# Refining a nanobody against a CopC domain-containing protein

The target was a CopC domain-containing protein from Anaerolineales.

Target sequence: MNRQKWILALALALLLAAWRPWAVQAHAVPVQSIPADGAVLTSSPKQVTVTFSNVLDPSGSQLVVYDRRGQKVDIGDCGVAAVDPTRKTLVTTLESDLPPGKYNIYWTSITDTEDVHDGHVVNGQLEFFIAEPPWLTFLKGVGIALGVATALGGWFGFMATRRQLKRLEQKLQGA

Starting nanobody, numbered sequentially rather than by an antibody scheme: QVQLQESGGGLVQPGGSLRLSCAASGTIGSIGFMGWYRQAPGKERELVASIFRNRSTDYAESVEGRFTISRDNVKNTLYLQMNSLKPEDTAMYYCRDMFSDSWGQGTQVTVSS

This is the structural model for those sequences.
Amino acid sequence: MNRQKWILALALALLLAAWRPWAVQAHAVPVQSIPADGAVLTSSPKQVTVTFSNVLDPSGSQLVVYDRRGQKVDIGDCGVAAVDPTRKTLVTTLESDLPPGKYNIYWTSITDTEDVHDGHVVNGQLEFFIAEPPWLTFLKGVGIALGVATALGGWFGFMATRRQLKRLEQKLQGA
Amino acid sequence: QVQLQESGGGLVQPGGSLRLSCAASGTIGSIGFMGWYRQAPGKERELVASIFRNRSTDYAESVEGRFTISRDNVKNTLYLQMNSLKPEDTAMYYCRDMFSDSWGQGTQVTVSS
Repeated sequence: MNRQKWILALALALLLAAWRPWAVQAHAVPVQSIPADGAVLTSSPKQVTVTFSNVLDPSGSQLVVYDRRGQKVDIGDCGVAAVDPTRKTLVTTLESDLPPGKYNIYWTSITDTEDVHDGHVVNGQLEFFIAEPPWLTFLKGVGIALGVATALGGWFGFMATRRQLKRLEQKLQGA
Repeated sequence: QVQLQESGGGLVQPGGSLRLSCAASGTIGSIGFMGWYRQAPGKERELVASIFRNRSTDYAESVEGRFTISRDNVKNTLYLQMNSLKPEDTAMYYCRDMFSDSWGQGTQVTVSS
């Protein structure tokens, strides 16, 4: 009996039609970055690279990098990385010897698609951190320890002076 | 090239409020990241607040809870609502397009009794 087969075929066809793939997102979004998003680095990086999910339009796609005070720390040389033949990677050079702190990578991507340029502009941000050197953290700890020792010495001297005053006061009142 | 024009500065008493505006022109529909900066006499220019196109915001600690940054993407206009103003808020306030690295000319805010 072929009626059940026709019902199943119709149901499958309707299901497949309902599953018509939505247009694949043509936007270029970050898939990898160096430094990685949220990375904590032990030294000042020389550059930022961000690899996107689609081919970039080099005329409108860019990176800028700012510190937490809002100072720009890239040198304005952003471009599509020449070493990436897929043209999905932006690179920018950073100023040397960046201090410890939080840094924000702000990006704009414009997708360069095959037959029709997608003028979609997508923006976003990534972040990375530069940690203080471990030896500087140790030196700060030594400084705190010395400061505490100095304060404790002053407190003991104050307490000893108060004890001497109390003893003298008792001698003057006692008879 | 993005052209930025600030307005809304003035003289106000401590505890008062001002609303700054920044009109952007010359770049259509692509202003993705904007900020307000200020420069007090003898000090470096500092970021006060920033806002993404999607309206995610960030504030300097010194103004958090008192200042509110907002944007109108249709008018390409950036706003800074400044409440509970203090004398230390006295500065020239600048808006910046942080992608194109364009600055406005600034608007003076003076807080004094």

All structures and changes in binding were computed, not measured.

## 1. Gly32Leu and Phe33Asn

The Gly32Leu/Phe33Asn variant was predicted to bind far less strongly than the starting design. In the binder's CDR1, Phe33 had rested against target Tyr106, while Gly32 only grazed target Asn123. The variant could not be placed reliably. Losing a hydrophobic partner for Tyr106 or a flexible glycine could each have mattered, and the starting design remained the running best.

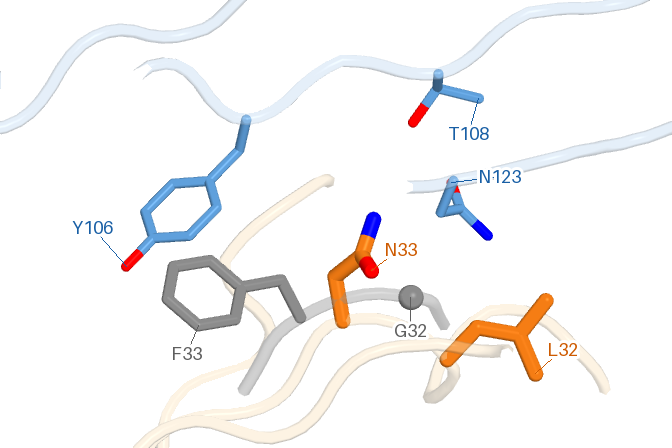
Phe33Asn and Gly32Leu, with old side chains in gray, new ones in orange, and target Tyr106, Thr108 and Asn123 in blue. Each close-up shows one of several predicted models, with close polar atoms joined by dashes; only those that persist from model to model count as bonds in the text.

## 2. Phe33Ile and Phe52Asn

In the modelled complex, Phe33Ile with Phe52Asn was an affinity-enhancing change. Binder Ile33 preserved the hydrophobic contact with target Tyr106. In CDR2, Phe52 had covered target Tyr106, Asn123, Gly124 and Gln125, whereas Asn52 only brushed Asn123 and Gln125. Reduced contact does not explain a gain, though a small amide may have suited those polar neighbours better. The pair became the running best.

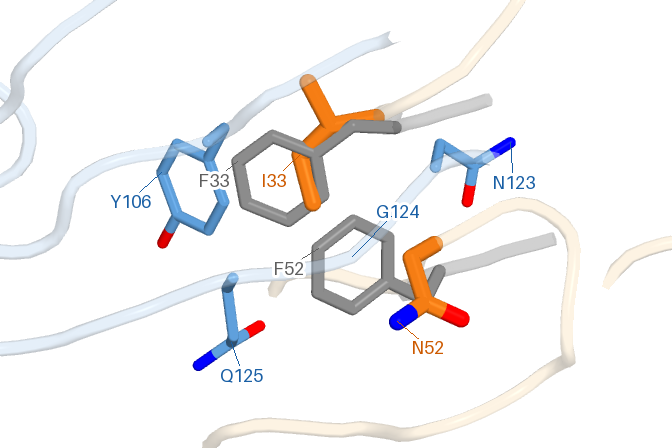
Phe52Asn and Phe33Ile with target Tyr106, Asn123, Gly124 and Gln125.

## 3. Ser50Asn and Phe99Trp

Ser50Asn with Phe99Trp gave much lower predicted affinity than the running best. In CDR3, Phe99 had lain across the target's strands at Gln62, Val64, Tyr106, Trp107 and Thr108. Trp99 met only Gly60 and Gln62, hydrogen-bonding to the latter through its backbone, which suggested that the larger ring fitted poorly. A new hydrogen bond from CDR2 Asn50 to target Tyr106 did not rescue the pair.

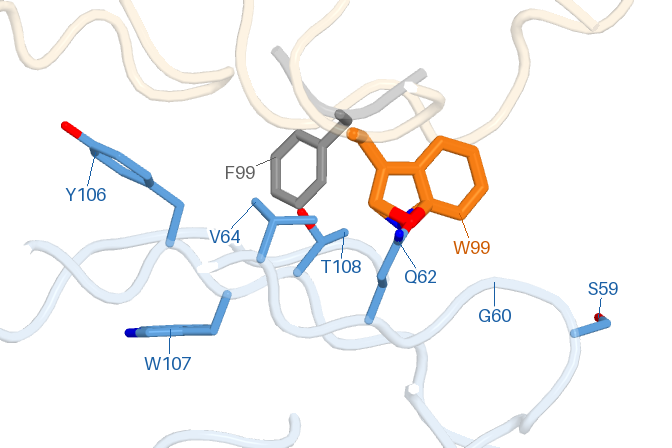
Phe99Trp with target Gly60, Gln62, Val64, Tyr106, Trp107 and Thr108.

## 4. Met98Glu and Phe99Tyr

Met98Glu with Phe99Tyr seemed, in the prediction, to hurt binding badly. CDR3 Met98 had packed against target Tyr66 and made a backbone hydrogen bond to it, beside the patch covered by binder Phe99. No dependable pose emerged. A carboxylate and a hydroxyl may have been costly to bury there.

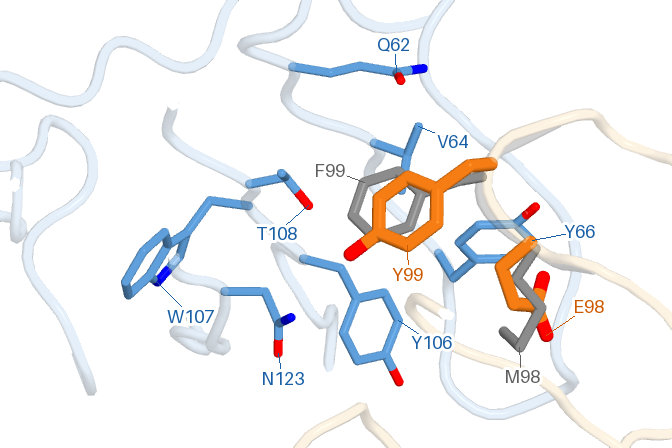
Phe99Tyr and Met98Glu laid onto the earlier pose, with target Gln62, Val64, Tyr66 and Tyr106.

## 5. Ile31Gln, Arg53Ser and Asn54Asp

With Ile31Gln, Arg53Ser and Asn54Asp, predicted binding improved. CDR2 Arg53 had leaned on target Asn123, whereas Ser53 hydrogen-bonded to it through both backbone and side chain. CDR1 Gln31 gained a light touch on Asn123, and binder position 54 lost one.

The binder also shifted. Its Ile33 reached target Asn123 and Gly124, framework Tyr37 exchanged a hydrogen bond to target Gly70 for packing against Arg69, and framework Leu47 left Gly70. Serine's pairing with the target amide was a plausible contributor, but was not isolated. All three substitutions were carried forward.

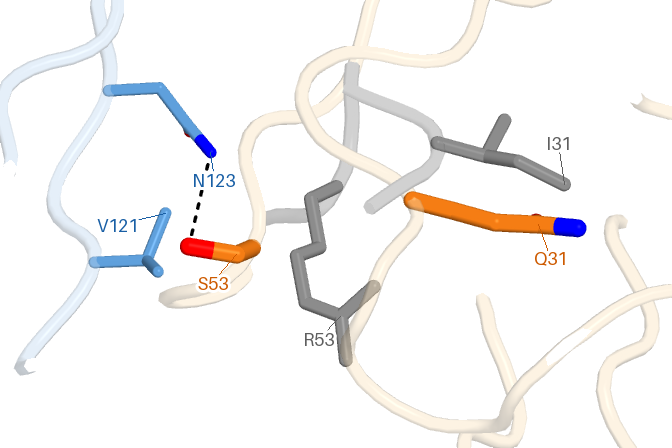
Arg53Ser and Ile31Gln with target Val121 and Asn123.

## 6. Met98Leu

The Met98Leu variant was predicted to bind far less strongly than the running best. Binder Leu98 kept the backbone hydrogen bond to target Tyr66 and the contact with Tyr106, but no longer packed against Tyr66. Here the loss belonged to a single substitution. Branched leucine probably could not follow the ring's surface as the longer, flexible methionine did.

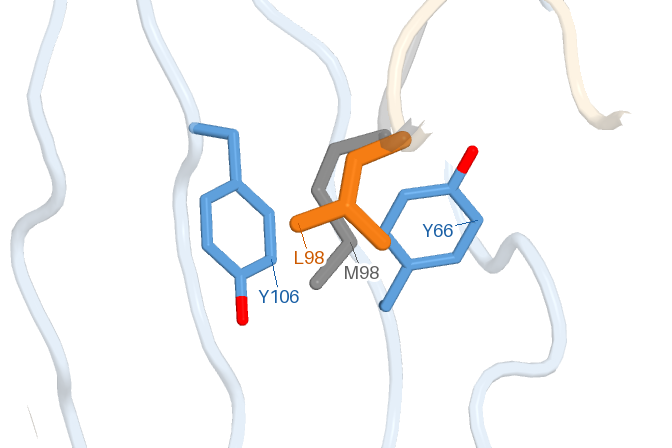
Met98Leu with target Tyr66 and Tyr106.

## 7. Asn52Phe and Phe99Leu

In the computed complex, Asn52Phe with Phe99Leu was strongly affinity-reducing. Binder Phe52 packed against target Tyr106, Gly124 and Gln125, but gave up the hydrogen bond that Asn52 by now made to Gln125. As the pose moved, binder Leu99 lost phenylalanine's broad packing and made only a backbone hydrogen bond to target Gln62. Leucine may have lacked the necessary reach, although either substitution could have contributed.

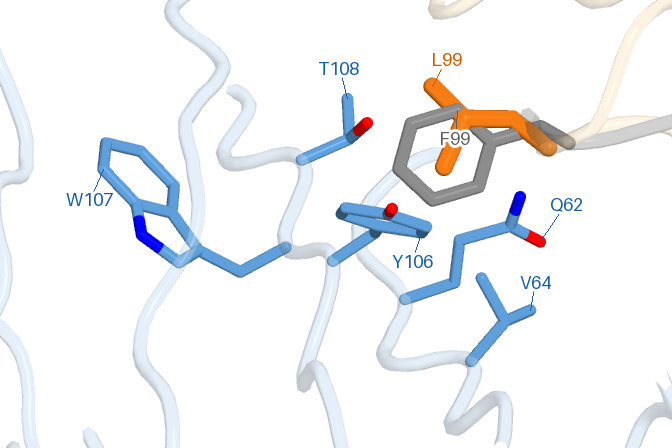
Phe99Leu with target Gln62, Val64, Tyr106, Trp107 and Thr108.

## 8. Ile33Lys and Ser53Asn

Ile33Lys with Ser53Asn had much lower expected affinity than the running best. Binder Lys33 lay against target Tyr106 and hydrogen-bonded to it, but left Asn123 and Gly124, while Asn53 lost serine's bonds to Asn123. In the altered pose, framework Glu44 also lost a salt bridge to target Arg68. The new polar contacts apparently did not repay these losses.

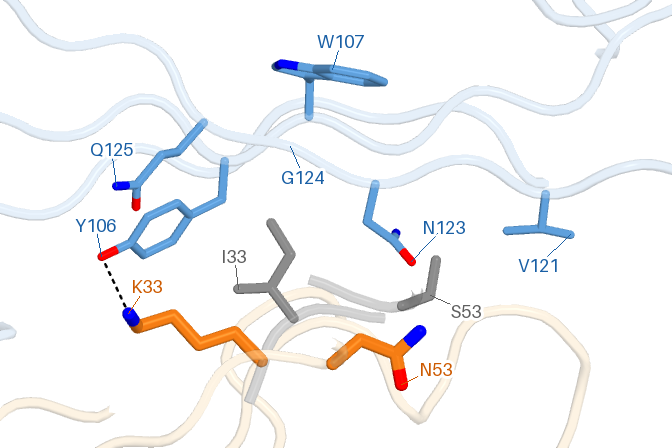
Ile33Lys and Ser53Asn with target Tyr106, Asn123, Gly124 and Gln125.

## 9. Arg96Asp, Phe99Ser and Ser100Arg

Arg96Asp, Phe99Ser and Ser100Arg together appeared to hurt predicted binding severely. CDR3 Arg96 had packed against target Tyr66 and hydrogen-bonded to both that residue and the Gly70 backbone, whereas Ser100 only skimmed Tyr66. The variant's placement was uncertain. A short, acidic aspartate could hardly replace arginine as a hydrogen-bond donor, and serine probably left the Phe99 patch uncovered.

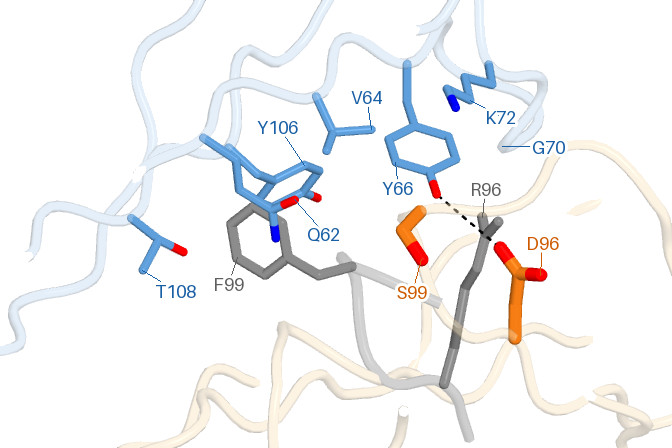
Phe99Ser and Arg96Asp with target Val64, Tyr66, Gly70 and Tyr106.

## 10. Ile33Phe and Asp54Thr

With Ile33Phe and Asp54Thr, modelled binding was greatly impaired. Binder Phe33 kept target Tyr106 and reached Tyr66, but left Asn123 and Gly124. The pose changed, breaking the salt bridge from binder Glu44 to target Arg68. Neither residue at binder position 54 made a lasting contact, so the bulkier ring was the likelier cause, though an effect on CDR2 shape remained possible.

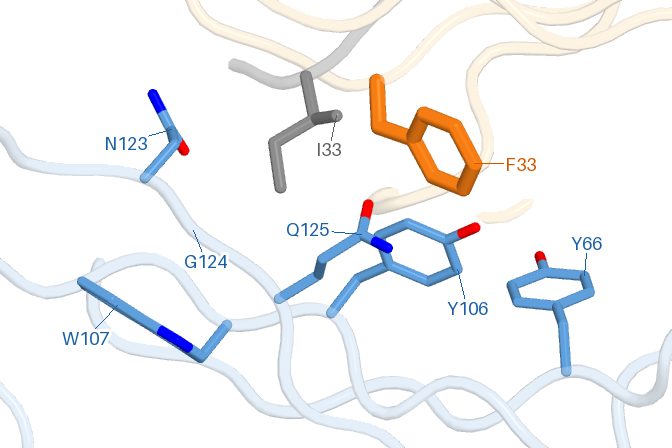
Ile33Phe with target Tyr66, Tyr106, Asn123 and Gly124.

## 11. Asp58Glu

The Asp58Glu variant was predicted to bind about as strongly as the running best. CDR2 Asp58 had scarcely reached target Gln125, while the longer glutamate packed against it and formed a hydrogen bond. The cost of shedding water and ordering a flexible side chain may have cancelled that gain. Asp58 was retained.

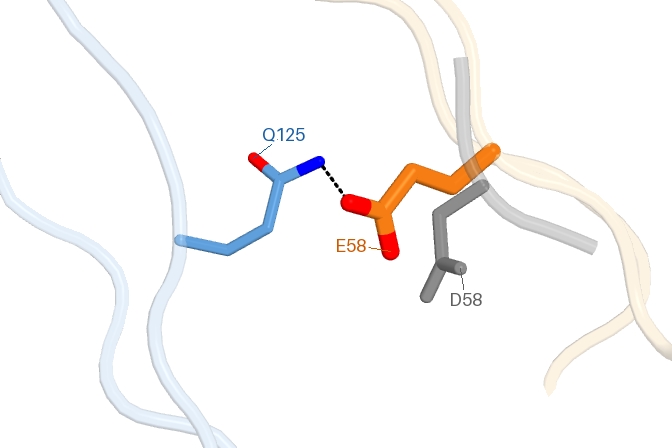
Asp58Glu with target Gln125.

## 12. Ile33Leu, Ser53Tyr and Phe99Tyr

In the modelled complex, Ile33Leu, Ser53Tyr and Phe99Tyr together reduced affinity sharply. Binder Tyr99 kept most of phenylalanine's packing and added hydrogen bonds to target Thr108 and the Trp107 backbone. However, binder Leu33 held only target Tyr106, Tyr53 lost the hydrogen bonds to target Asn123, and a shift separated binder Glu44 from target Arg68. Attractive contacts at one position were thus a poor guide to the whole variant.

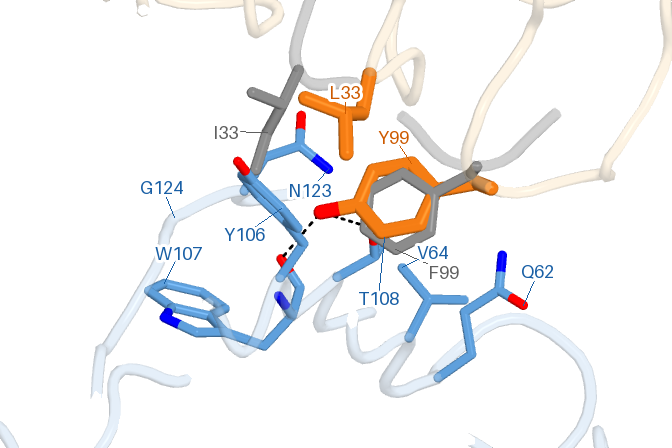
Phe99Tyr and Ile33Leu with target Tyr106, Trp107, Thr108 and Asn123.

## 13. Ser50His and Ser100Arg

Ser50His with Ser100Arg gave lower predicted affinity than the running best. Both binder positions were peripheral: His50 grazed target Tyr106 instead of Gln125, and Arg100 lost a faint contact with target Tyr66. The larger side chains may have acted through the pose, which drew binder Ile33 away from target Asn123 and Gly124 while settling Leu47 against target Arg69 and Gly70. These contacts did not clearly explain the decline.

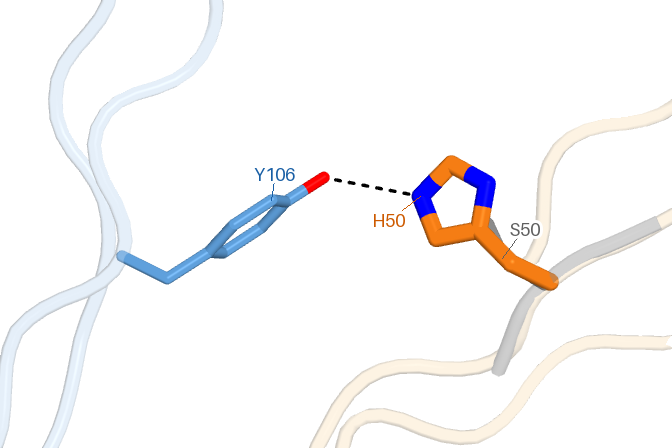
Ser50His with target Tyr106, the old binder laid onto the new pose.

## 14. Ile33Phe, Asn52Phe and Ser53Arg

Ile33Phe, Asn52Phe and Ser53Arg, all returns to starting residues, seemed to hurt computed binding greatly. They removed the side chains that hydrogen-bonded to target Gln125 and Asn123, and added bulk at every changed position. No trustworthy pose was found, but the result was consistent with this region preferring compact partners.

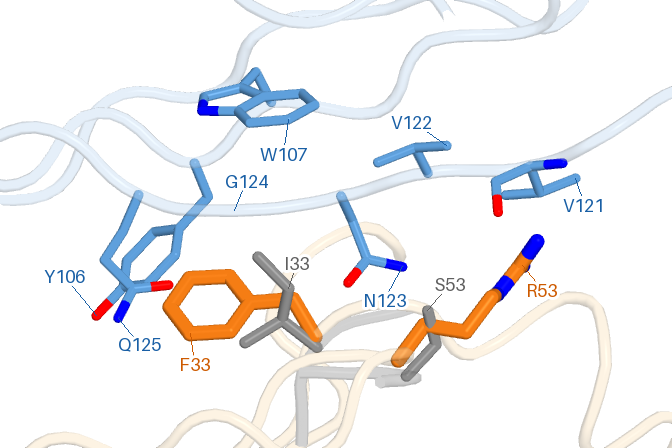
Ile33Phe and Ser53Arg laid onto the earlier pose, with target Tyr106, Asn123, Gly124 and Gln125.

## 15. Ile33Gln and Phe99Gly

With Ile33Gln and Phe99Gly, predicted binding was heavily impaired. Binder Ile33 and Phe99 had both pressed against target Tyr106 and neighbouring strand residues. Making one polar and removing the other's side chain presumably sacrificed much hydrophobic packing, although the complex was too uncertain to show new contacts.

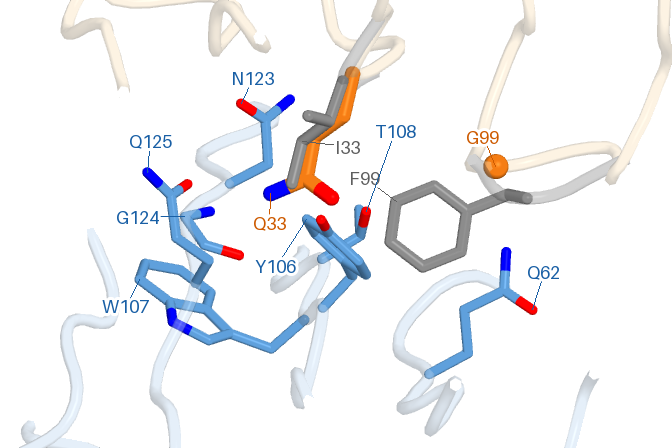
Phe99Gly and Ile33Gln laid onto the earlier pose, with target Gln62, Tyr106, Thr108 and Asn123.

## 16. Phe99Met

The Phe99Met variant was predicted to bind more strongly than the running best. Binder Met99 still covered target Gln62, Val64, Tyr106, Trp107 and Thr108, and added a backbone hydrogen bond to Gln62. Tryptophan and leucine had made that bond while losing packing, so methionine's flexibility plausibly allowed both at once.

The pose adjusted too. Binder Tyr37 left target Arg69 and regained its bond to the Gly70 backbone, Leu47 settled against target Arg69 and Gly70, and Ile33 released target Asn123 and Gly124. The same rearrangement had accompanied a decline in step 13, so it was unlikely to explain the gain alone. Met99 was carried forward.

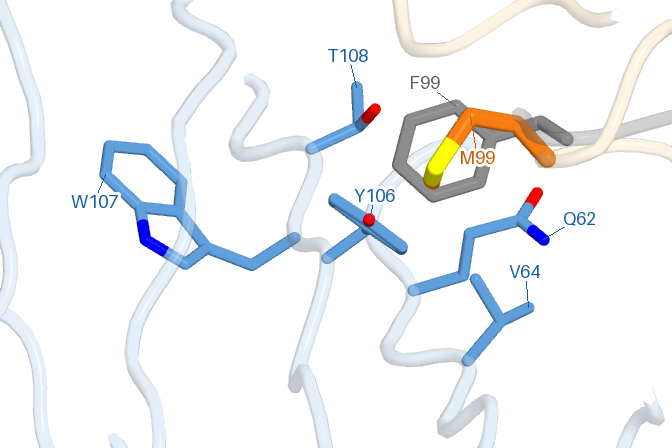
Phe99Met with target Gln62, Val64, Tyr106, Trp107 and Thr108.

## 17. Gln31Leu, Ile33Phe and Asn52Lys

In the computed complex, Gln31Leu, Ile33Phe and Asn52Lys together were strongly affinity-reducing. Binder Leu31 lost a light touch on target Asn123, and Phe33 stayed against target Tyr106. Lys52 abandoned the hydrogen bond to target Gln125 and also lay against Tyr106. The missing bond or crowding around that tyrosine may have been responsible, and the substitutions were discarded.

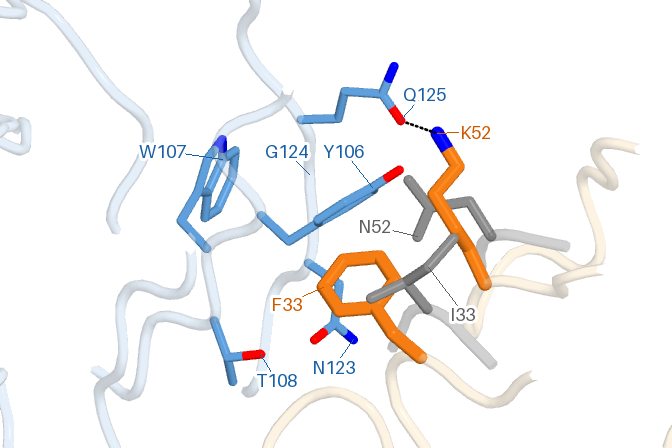
Asn52Lys and Ile33Phe with target Tyr106, Asn123, Gly124 and Gln125.

## What the target wants from a binder

The overall best design came from step 16 and carried Ile31Gln, Phe33Ile, Phe52Asn, Arg53Ser, Asn54Asp and Phe99Met. It was predicted to bind far better than the start, with a confidently modelled interface.

Final sequence: QVQLQESGGGLVQPGGSLRLSCAASGTIGSQGIMGWYRQAPGKERELVASINSDRSTDYAESVEGRFTISRDNVKNTLYLQMNSLKPEDTAMYYCRDMMSDSWGQGTQVTVSS

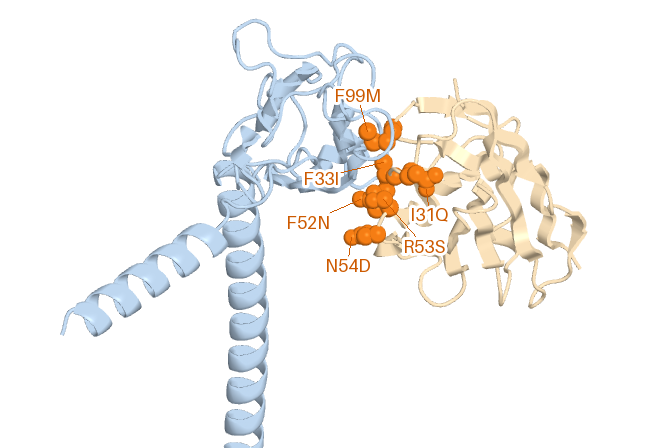
The final complex, with the target in pale blue, the binder in pale orange, and side chains that differ from the start as orange spheres.

The predictions favored flexible hydrophobic side chains in CDR3: Met98 against target Tyr66, and Met99 across target Gln62, Val64, Tyr106, Trp107 and Thr108. Single substitutions supported both. Nearby, binder Arg96 offered a long hydrogen-bond donor that lay against target Tyr66 and reached the Gly70 backbone. Framework Tyr37 and Leu47 and CDR3 Asp101 held the target loop from Arg69 to Lys72, but were never varied.

In CDR1 and CDR2, the predictions favored a compact aliphatic Ile33 against target Tyr106, a small polar Asn52 bonded to target Gln125, and serine at 53, although its bonds to target Asn123 were not among the final contacts. These preferences were less certain because the substitutions came in groups.

The predictions argued most directly against leucine at binder position 98. In combinations, they also disfavored acidic residues at 96 or 98, aromatic or polar residues at 33, bulk at 50, 52 or 53, and tiny, branched or larger aromatic side chains at 99. An extra hydrogen bond was not enough by itself: the one isolated gain added a bond while preserving that residue's packing.